A phenylalanine on one of the target's helices lies at the heart of this binding site, with a loop tryptophan and several charged side chains nearby. The target is a metallo-beta-lactamase domain-containing protein from Pseudomonadota, and the binder is a helical minibinder of 68 residues. All structures and binding changes here are computed predictions, not laboratory measurements.

Target sequence: MLAYIPDDKIVYTGDILFNGGHPIVWAGPVDNWINACDLMLGWDVDVVVPGHGPITDKSGVRALKHYLEYVKAEARKRYDEGMTLEQAVDDISLKEFNSWTDAERIYVTVNNLYQEFSGDTSPPDSVKLFGLMARYEERQKMLHGGCGPNCGHSHH

Starting binder: SREEEIKRILRMFLKYAPEFKRQFFNYGEPEFIDKLREVKKTTKDKELKRLIQKKLDIYEKIKREENQ

A model of the two together, with the target as the first chain:
Amino acid sequence: MLAYIPDDKIVYTGDILFNGGHPIVWAGPVDNWINACDLMLGWDVDVVVPGHGPITDKSGVRALKHYLEYVKAEARKRYDEGMTLEQAVDDISLKEFNSWTDAERIYVTVNNLYQEFSGDTSPPDSVKLFGLMARYEERQKMLHGGCGPNCGHSHH
Amino acid sequence: SREEEIKRILRMFLKYAPEFKRQFFNYGEPEFIDKLREVKKTTKDKELKRLIQKKLDIYEKIKREENQ
């Protein structure tokens, strides 16, 4: 739920915006999130207070909108080509969004998109999904830090 | 190792458990829950026992609420 304070030109986004981190779209059409971005962009707002991360402005909202449009388009392309969820996520370039935290969240968003594209209303397979997210997070830690101080992997 | 992989899955689940919207996920994977109960009985890894118990507590809470 957005909380818009017109007199102060502030919007509080809640979990819609994680400034500096990947969004996580658990359910519902991704277009609803894009529409929420457009709503905020149309308001007279100077300050955007995210659910997590530093206070920002409309540039943070534009970055989120761009991310969602990008991921939706890239997921649609790969869905139409017959790729599995795993293949699609592995093939989608994170581009500038590699700098955002919690990149494993893209699995949730793409899984939700795949269900939307196919008309599948069943609950996701949570064991499979969290396993994929965990493996993705481990790969990202190795790419970014080469097992830095908080790498957390438990290799033999 | 299989136990380390199970811990990674459970840590990921618990990372998002406060945000978890029960209606969005199939949390009732009976085969996985049965596997977790078996591993809890036999493992000597105290952290794994703790993680399994947290997952089982959440599973049983959600299952009770669905049966109401």

That phenylalanine is the target's Phe130, met at the start by binder Met12, Phe13 and Tyr16. The tryptophan, target Trp26, is met by binder Tyr16, Phe24 and Phe25. Each round makes substitutions in the baseline, the best binder so far, and is judged against it.

Round 1 gives the p.Ile9Tyr + p.Phe25Leu variant, predicted to associate with the target about as readily as the baseline. On the binder's first helix, Ile9 rests against target Gly131, whereas the larger tyrosine lies against target Val127 and Phe130. At loop position 25, leucine gives up the phenylalanine's contacts with target Trp26 and Ser126. Binder Lys15 also loses its salt bridge to target Glu137. Gains and losses may cancel, and neither substitution is kept.

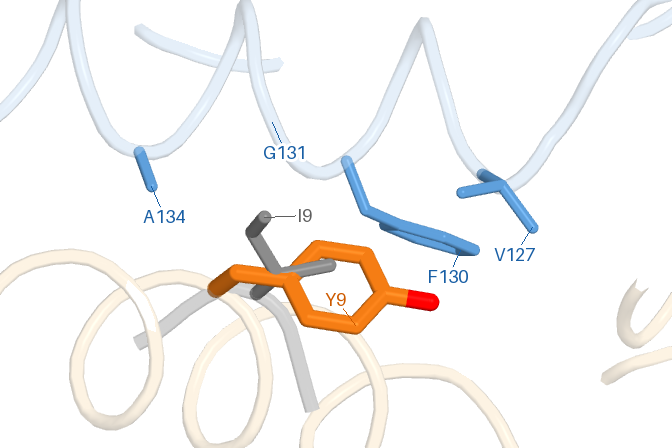
The p.Ile9Tyr substitution, with the old side chain gray, the new one orange, and target Val127, Phe130, Gly131 and Ala134 blue. Each close-up shows one of several predicted models, with close polar atoms joined by dashes; the text goes by what most predictions agree on, which may be fewer bonds.

Round 2 models p.Ile9Thr, which appears to leave binding essentially unaffected. Threonine, branched like isoleucine but smaller and polar, keeps the contact with target Gly131 and adds one with Phe130. The position seems tolerant, and the baseline retains isoleucine.

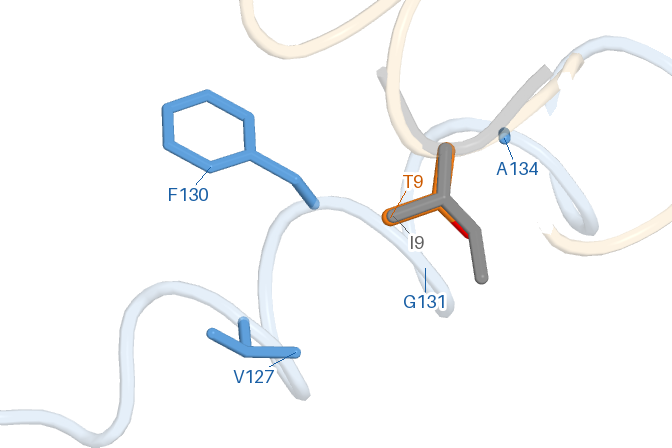
The p.Ile9Thr substitution beside target Val127, Phe130, Gly131 and Ala134.

For predicted binding, round 3's p.Met12Leu + p.Asn26Asp is detrimental. Binder Met12, on the first helix, stretches across target Glu104, Phe130, Met133, Ala134 and Glu137. Leucine no longer reaches Glu137, and binder Lys15 loses its bridge to that residue, although binder Ile9 gains target Phe130. A long, flexible chain may fit this broad patch better than a branched one. Binder loop position 26 makes no lasting contact either way, but its new charge could share the blame. Both are discarded.

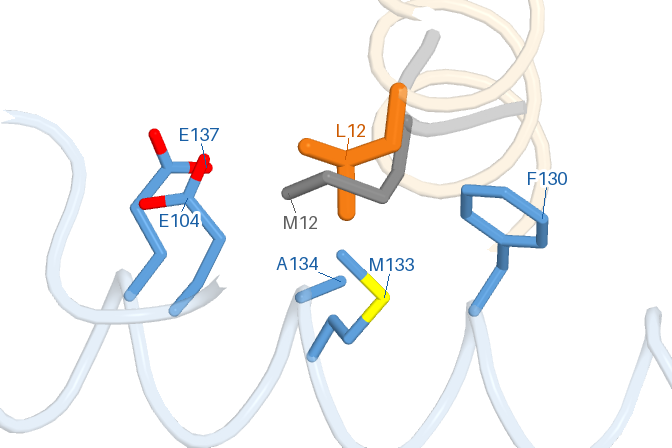
The p.Met12Leu substitution among target Glu104, Phe130, Met133, Ala134 and Glu137.

In round 4, the p.Glu4Asp + p.Phe20Ile variant is expected to associate about as readily as the baseline. Neither acid at binder position 4, on the first helix, engages the target. On the second helix, binder Phe20 only grazes target Phe130, while isoleucine settles against both Phe130 and Trp26. The added nonpolar contact brings no evident advantage, so the baseline stands.

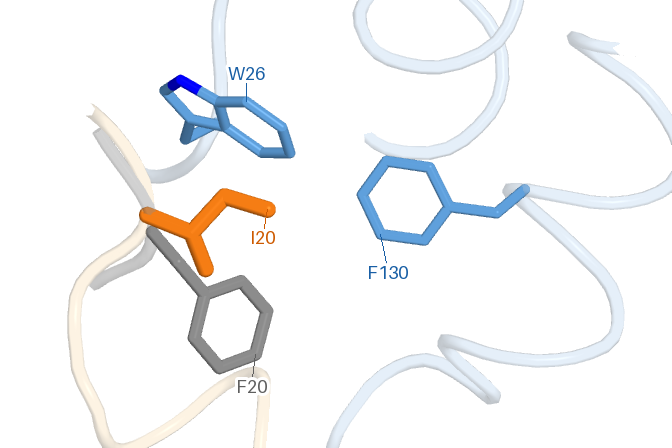
The p.Phe20Ile substitution with target Trp26 and Phe130.

Modeled in round 5 is p.Phe13Ile + p.Lys15Arg, and binding appears much the same. Both sit on the binder's first helix. Isoleucine preserves the contact with target Phe130, suggesting that position 13 does not require a ring. Binder Lys15 forms salt bridges with target Asp102, Glu104 and Glu137, and arginine holds the glutamates but not the aspartate. Keeping the positive charge may be enough. Neither is carried forward.

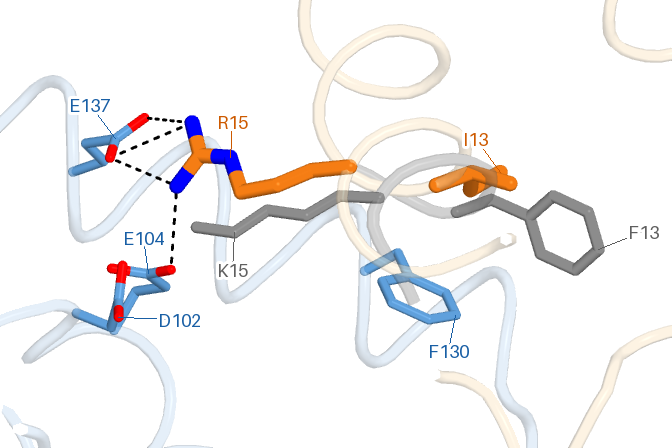
The p.Phe13Ile + p.Lys15Arg substitutions with target Asp102, Glu104, Phe130 and Glu137.

As far as computed binding goes, p.Phe13Met + p.Phe20Tyr in round 6 is beneficial. Binder Met13 keeps target Phe130 and also reaches Val127. Where binder Phe20 merely brushed the target, Tyr20 lies against target Trp26 and Phe130 and hydrogen-bonds to the tryptophan. Methionine's flexibility and tyrosine's hydroxyl are both plausible contributors, but they arrive together and cannot be credited separately. Both enter the baseline.

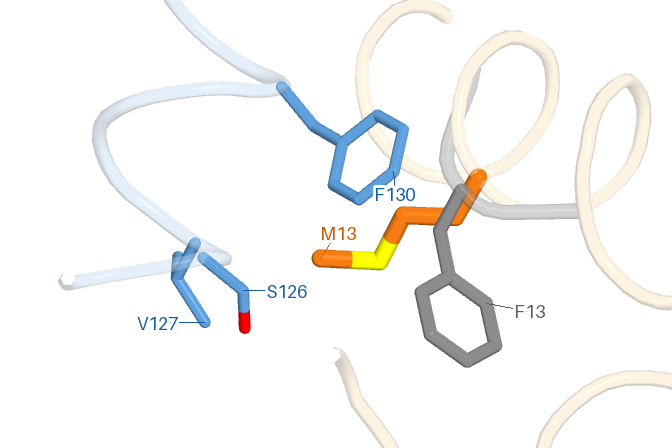
The p.Phe13Met substitution near target Ser126, Val127 and Phe130.

Round 7's variant, p.Glu5Gln + p.Glu29Lys, is predicted to associate less readily than the baseline. Binder Glu5, on the first helix, forms a salt bridge with target Arg135, which neutral glutamine cannot make. Binder Glu29, in a loop, skims target Ser126 and Val127, and lysine loses even that. The missing charge pair is a likely cause, though either substitution could contribute. Neither is kept.

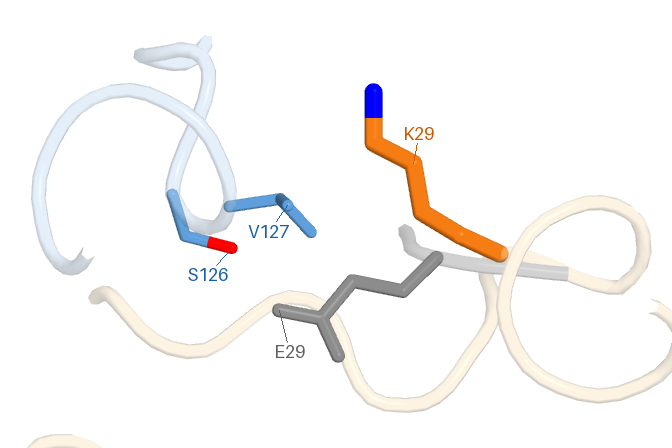
The p.Glu29Lys substitution with target Ser126 and Val127.

Round 8 models p.Glu5Tyr + p.Phe32Ile, which appears to impair binding. The bridge to target Arg135 disappears again, and tyrosine finds no stable partner. On the binder's third helix, Phe32 leans on target Val127, which the shorter isoleucine hardly reaches. A new contact between binder Phe24 and target Leu129 apparently fails to compensate, and the pair is dropped. Both rounds that remove Glu5 fare worse, although neither isolates it.

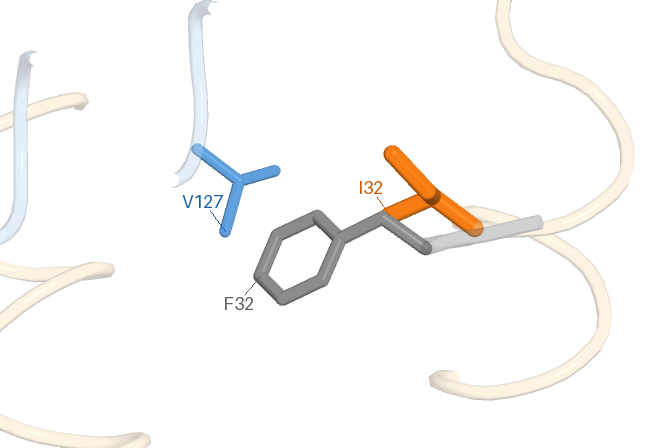
The p.Phe32Ile substitution beside target Val127.

In round 9, p.Lys21Met is beneficial for predicted binding. Neither lysine nor methionine at this second-helix position holds a contact with the target. The visible gain lies elsewhere, in a salt bridge from binder Arg8 to target Glu138. The substitution acts alone and so earns the credit, but its own contacts do not explain why. Met21 joins the baseline.

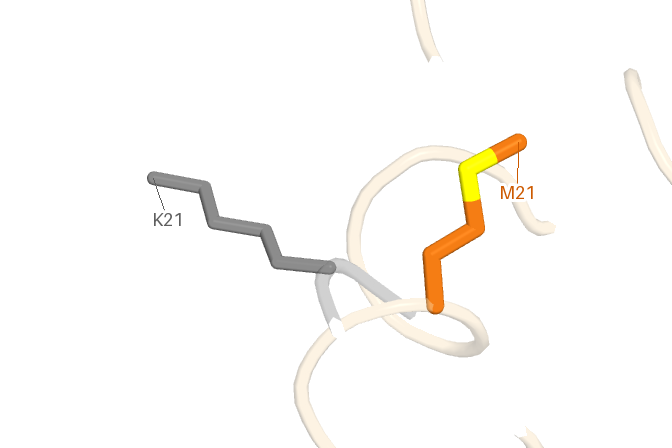
The p.Lys21Met substitution, with no target residue close enough to draw.

The p.Tyr16Asp variant of round 10 is expected to associate far less readily than the baseline. From the loop after the binder's first helix, Tyr16 nestles among target Ile24, Trp26, Arg105, Phe130 and Met133, and hydrogen-bonds to Glu104 and Arg105. Aspartate retains only a faint touch on Arg105. Binder Met12 and Lys15 both lose target Glu137, while binder Tyr20 picks up target Ile24. A short acid probably leaves this largely nonpolar space unfilled and may be repelled by nearby acids. Tyrosine stays.

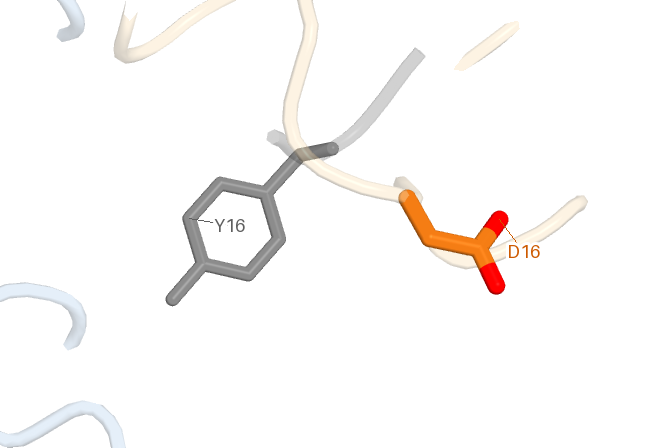
The p.Tyr16Asp substitution, with the old binder laid onto the new pose and no target residue close enough to draw.

Modeled in round 11 is p.Lys15Leu, and it appears to impair binding severely. The lysine's salt bridges to target Asp102, Glu104 and Glu137 all vanish, and leucine puts nothing in their place. Compare round 5, where arginine is tolerated: together the results suggest that this acidic patch needs a long, positively charged partner. The baseline keeps lysine.

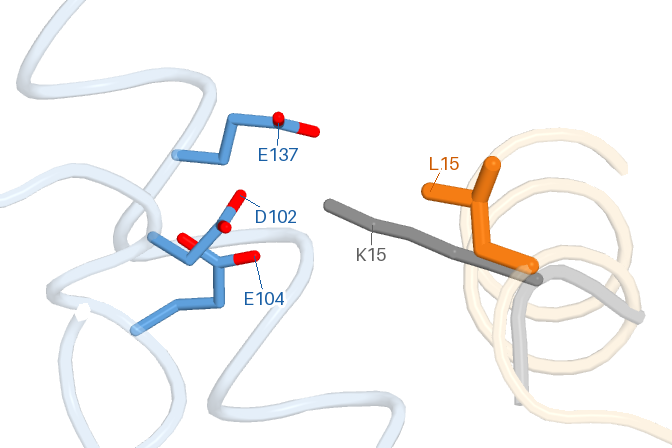
The p.Lys15Leu substitution facing target Asp102, Glu104 and Glu137.

For computed binding, round 12's p.Ala17Ser + p.Gly28Arg is beneficial. Both are binder loop positions that previously had no stable contact. Arg28 still has none, but Ser17 makes a backbone-to-backbone hydrogen bond with target His156, and the pose shifts. Binder Tyr20 now meets target Asp15, and binder Met21 reaches target Trp26 and Phe130. In exchange, binder Arg8 loses its bridge to target Glu138, and binder Lys15 those to target Asp102 and Glu104.

Notice that the new bond does not use serine's hydroxyl, so the benefit may come from the binder's overall reseating. His156 also ends the target chain shown, where flexibility is likely, so that contact deserves caution. Both substitutions enter the baseline, with their shares unresolved.

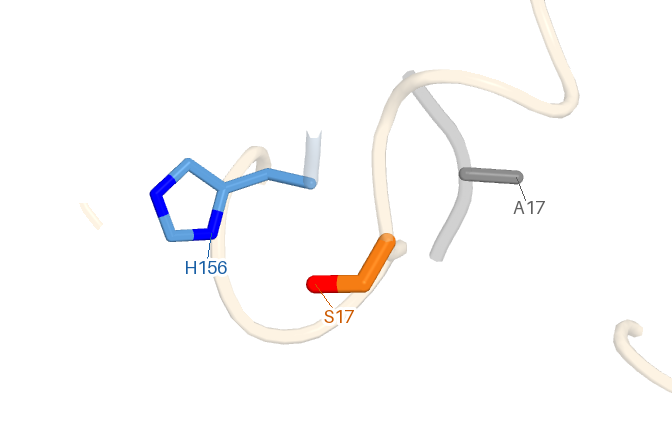
The p.Ala17Ser substitution beside target His156.

Round 13 gives the p.Tyr16Asn + p.Lys35Glu variant, predicted to associate far less readily than the baseline. Binder Tyr16 now lies against target Ile24, Phe130 and His156 and hydrogen-bonds to Arg105, whereas asparagine only grazes Arg105 and Phe130. The pose moves: binder Met21 and Phe25 lose target Trp26, binder Phe24 loses target Trp33, and binder Arg8 approaches the like charge of target Arg135. New contacts from binder Ile9 to target Val127 and binder Lys15 to target Asp102 do not rescue it. Binder position 35, on the third helix, stays off the interface, so the missing ring is the likelier cause. Both are discarded.

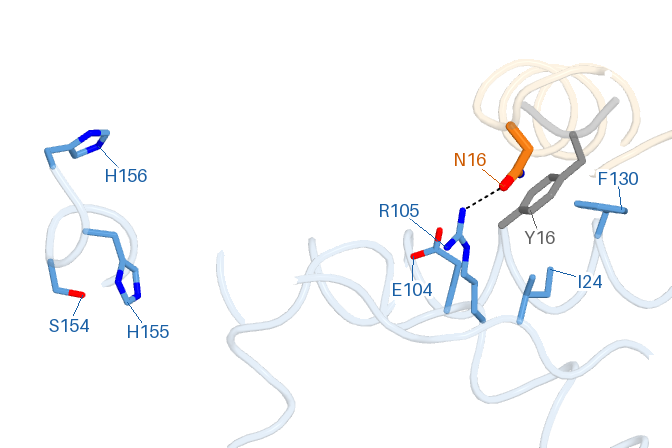
The p.Tyr16Asn substitution among target residues including Ile24, Arg105, Phe130 and His156.

Round 14 models p.Phe24Val + p.Tyr27Ala, which appears to impair binding greatly. Binder Phe24, on the second helix, spans target Trp26, Ala27 and Trp33. Valine keeps only Trp26 and adds a backbone hydrogen bond to target Ser126. In the following binder loop, alanine loses Tyr27's contacts with target Ser126 and Phe130. Binder Tyr16, Tyr20 and Met21 also let go of target Ile24, Asp15 and Trp26 respectively, though Tyr20 regains its hydrogen bond to Trp26. Removing both rings probably strips away too much nonpolar surface, and the baseline stands.

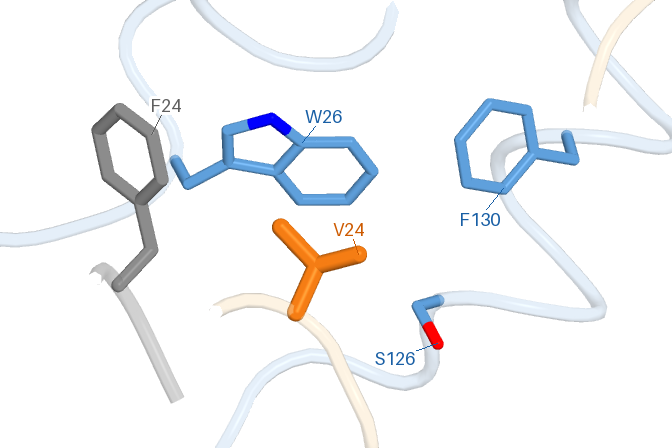
The p.Phe24Val substitution with target Trp26, Ser126 and Phe130, the old binder laid onto the new pose.

As far as predicted binding goes, p.Ile9Thr + p.Tyr16Asn in round 15 is strongly detrimental. Threonine again adds target Phe130 to the Gly131 contact, and asparagine again trades tyrosine's packing and hydrogen bond for a light touch on target Arg105 and Phe130. Binder Lys15 recovers target Asp102 and Glu104 and binder Tyr20 gains target Ile24, but binder Phe24 and Tyr27 lose target Trp33 and Phe130 respectively. Since p.Ile9Thr alone is neutral on an earlier baseline, suspicion falls on position 16. Neither is kept.

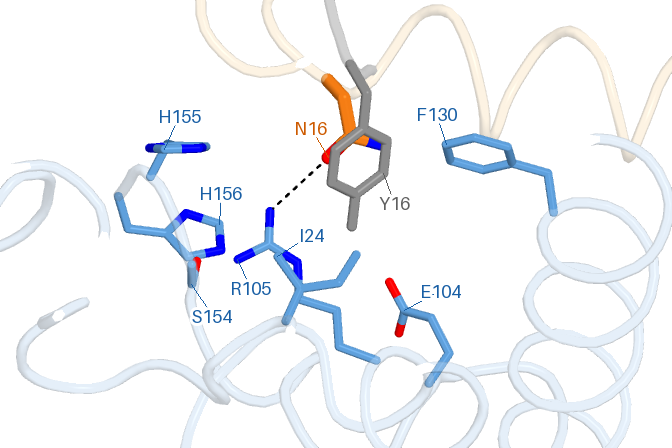
The p.Tyr16Asn substitution with target residues including Ile24, Glu104, Arg105 and Phe130.

In round 16, the p.Phe24Val + p.Lys44Arg variant is expected to associate less readily than the baseline. Valine holds target Trp26 but loses Ala27 and Trp33, while binder loop position 44 engages nothing either way. Binder Tyr16, Met21 and Phe25 lose target Ile24, Trp26 and Pro124 respectively, although binder Tyr20 hydrogen-bonds to Trp26 again. The setback is milder than in round 14, which suggests that binder Tyr27, retained here, matters too. The pair is dropped.

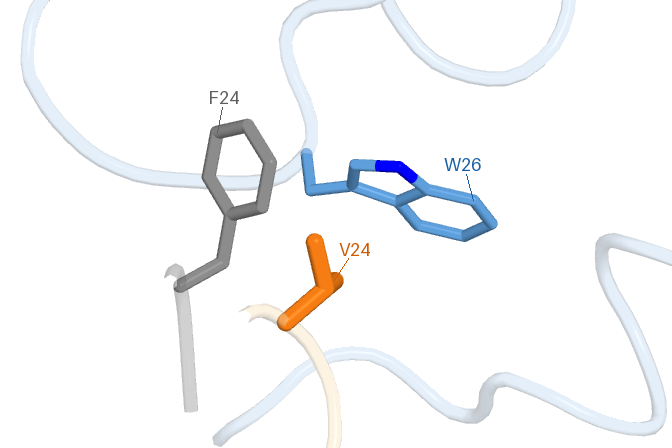
The p.Phe24Val substitution beside target Trp26, with the old binder laid onto the new pose.

The best design is therefore that of round 12, carrying p.Phe13Met + p.Ala17Ser + p.Phe20Tyr + p.Lys21Met + p.Gly28Arg. It is predicted to bind far better than the starting binder, and its interface is modeled with confidence.

Final binder: SREEEIKRILRMMLKYSPEYMRQFFNYREPEFIDKLREVKKTTKDKELKRLIQKKLDIYEKIKREENQ

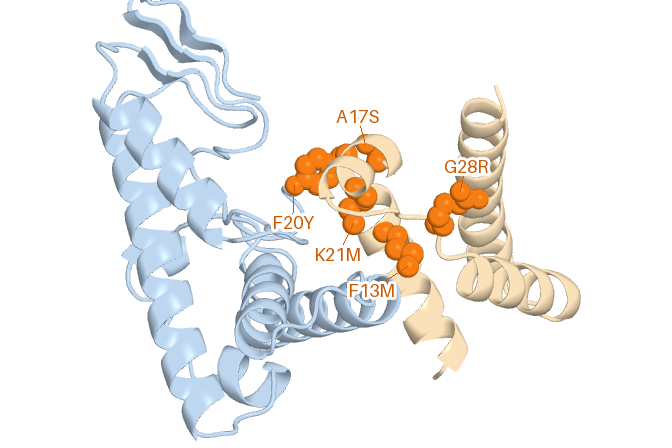
The whole final complex, with the target pale blue, the binder pale orange, and side chains that differ from the start as orange spheres.

The predictions favor a binder that covers target Phe130 and Trp26 with aromatic and flexible nonpolar side chains. The clearest preferences are for tyrosine at binder position 16, combining ring packing with a hydrogen bond to target Arg105, and for a positive charge at position 15, facing the acidic patch around target Glu137. Paired substitutions also support rings at binder positions 24 and 27 and, more tentatively, methionine at 12, phenylalanine at 32 against target Val127, and an acid at 5 opposite target Arg135.

The modeled gains come from binder Met13 with Tyr20, from Met21, and from Ser17 with Arg28, while position 9 accepts varied side chains. The predictions argue against small polar residues at binder position 16, a nonpolar replacement for the charge at 15, and trimming the rings at 24 and 27.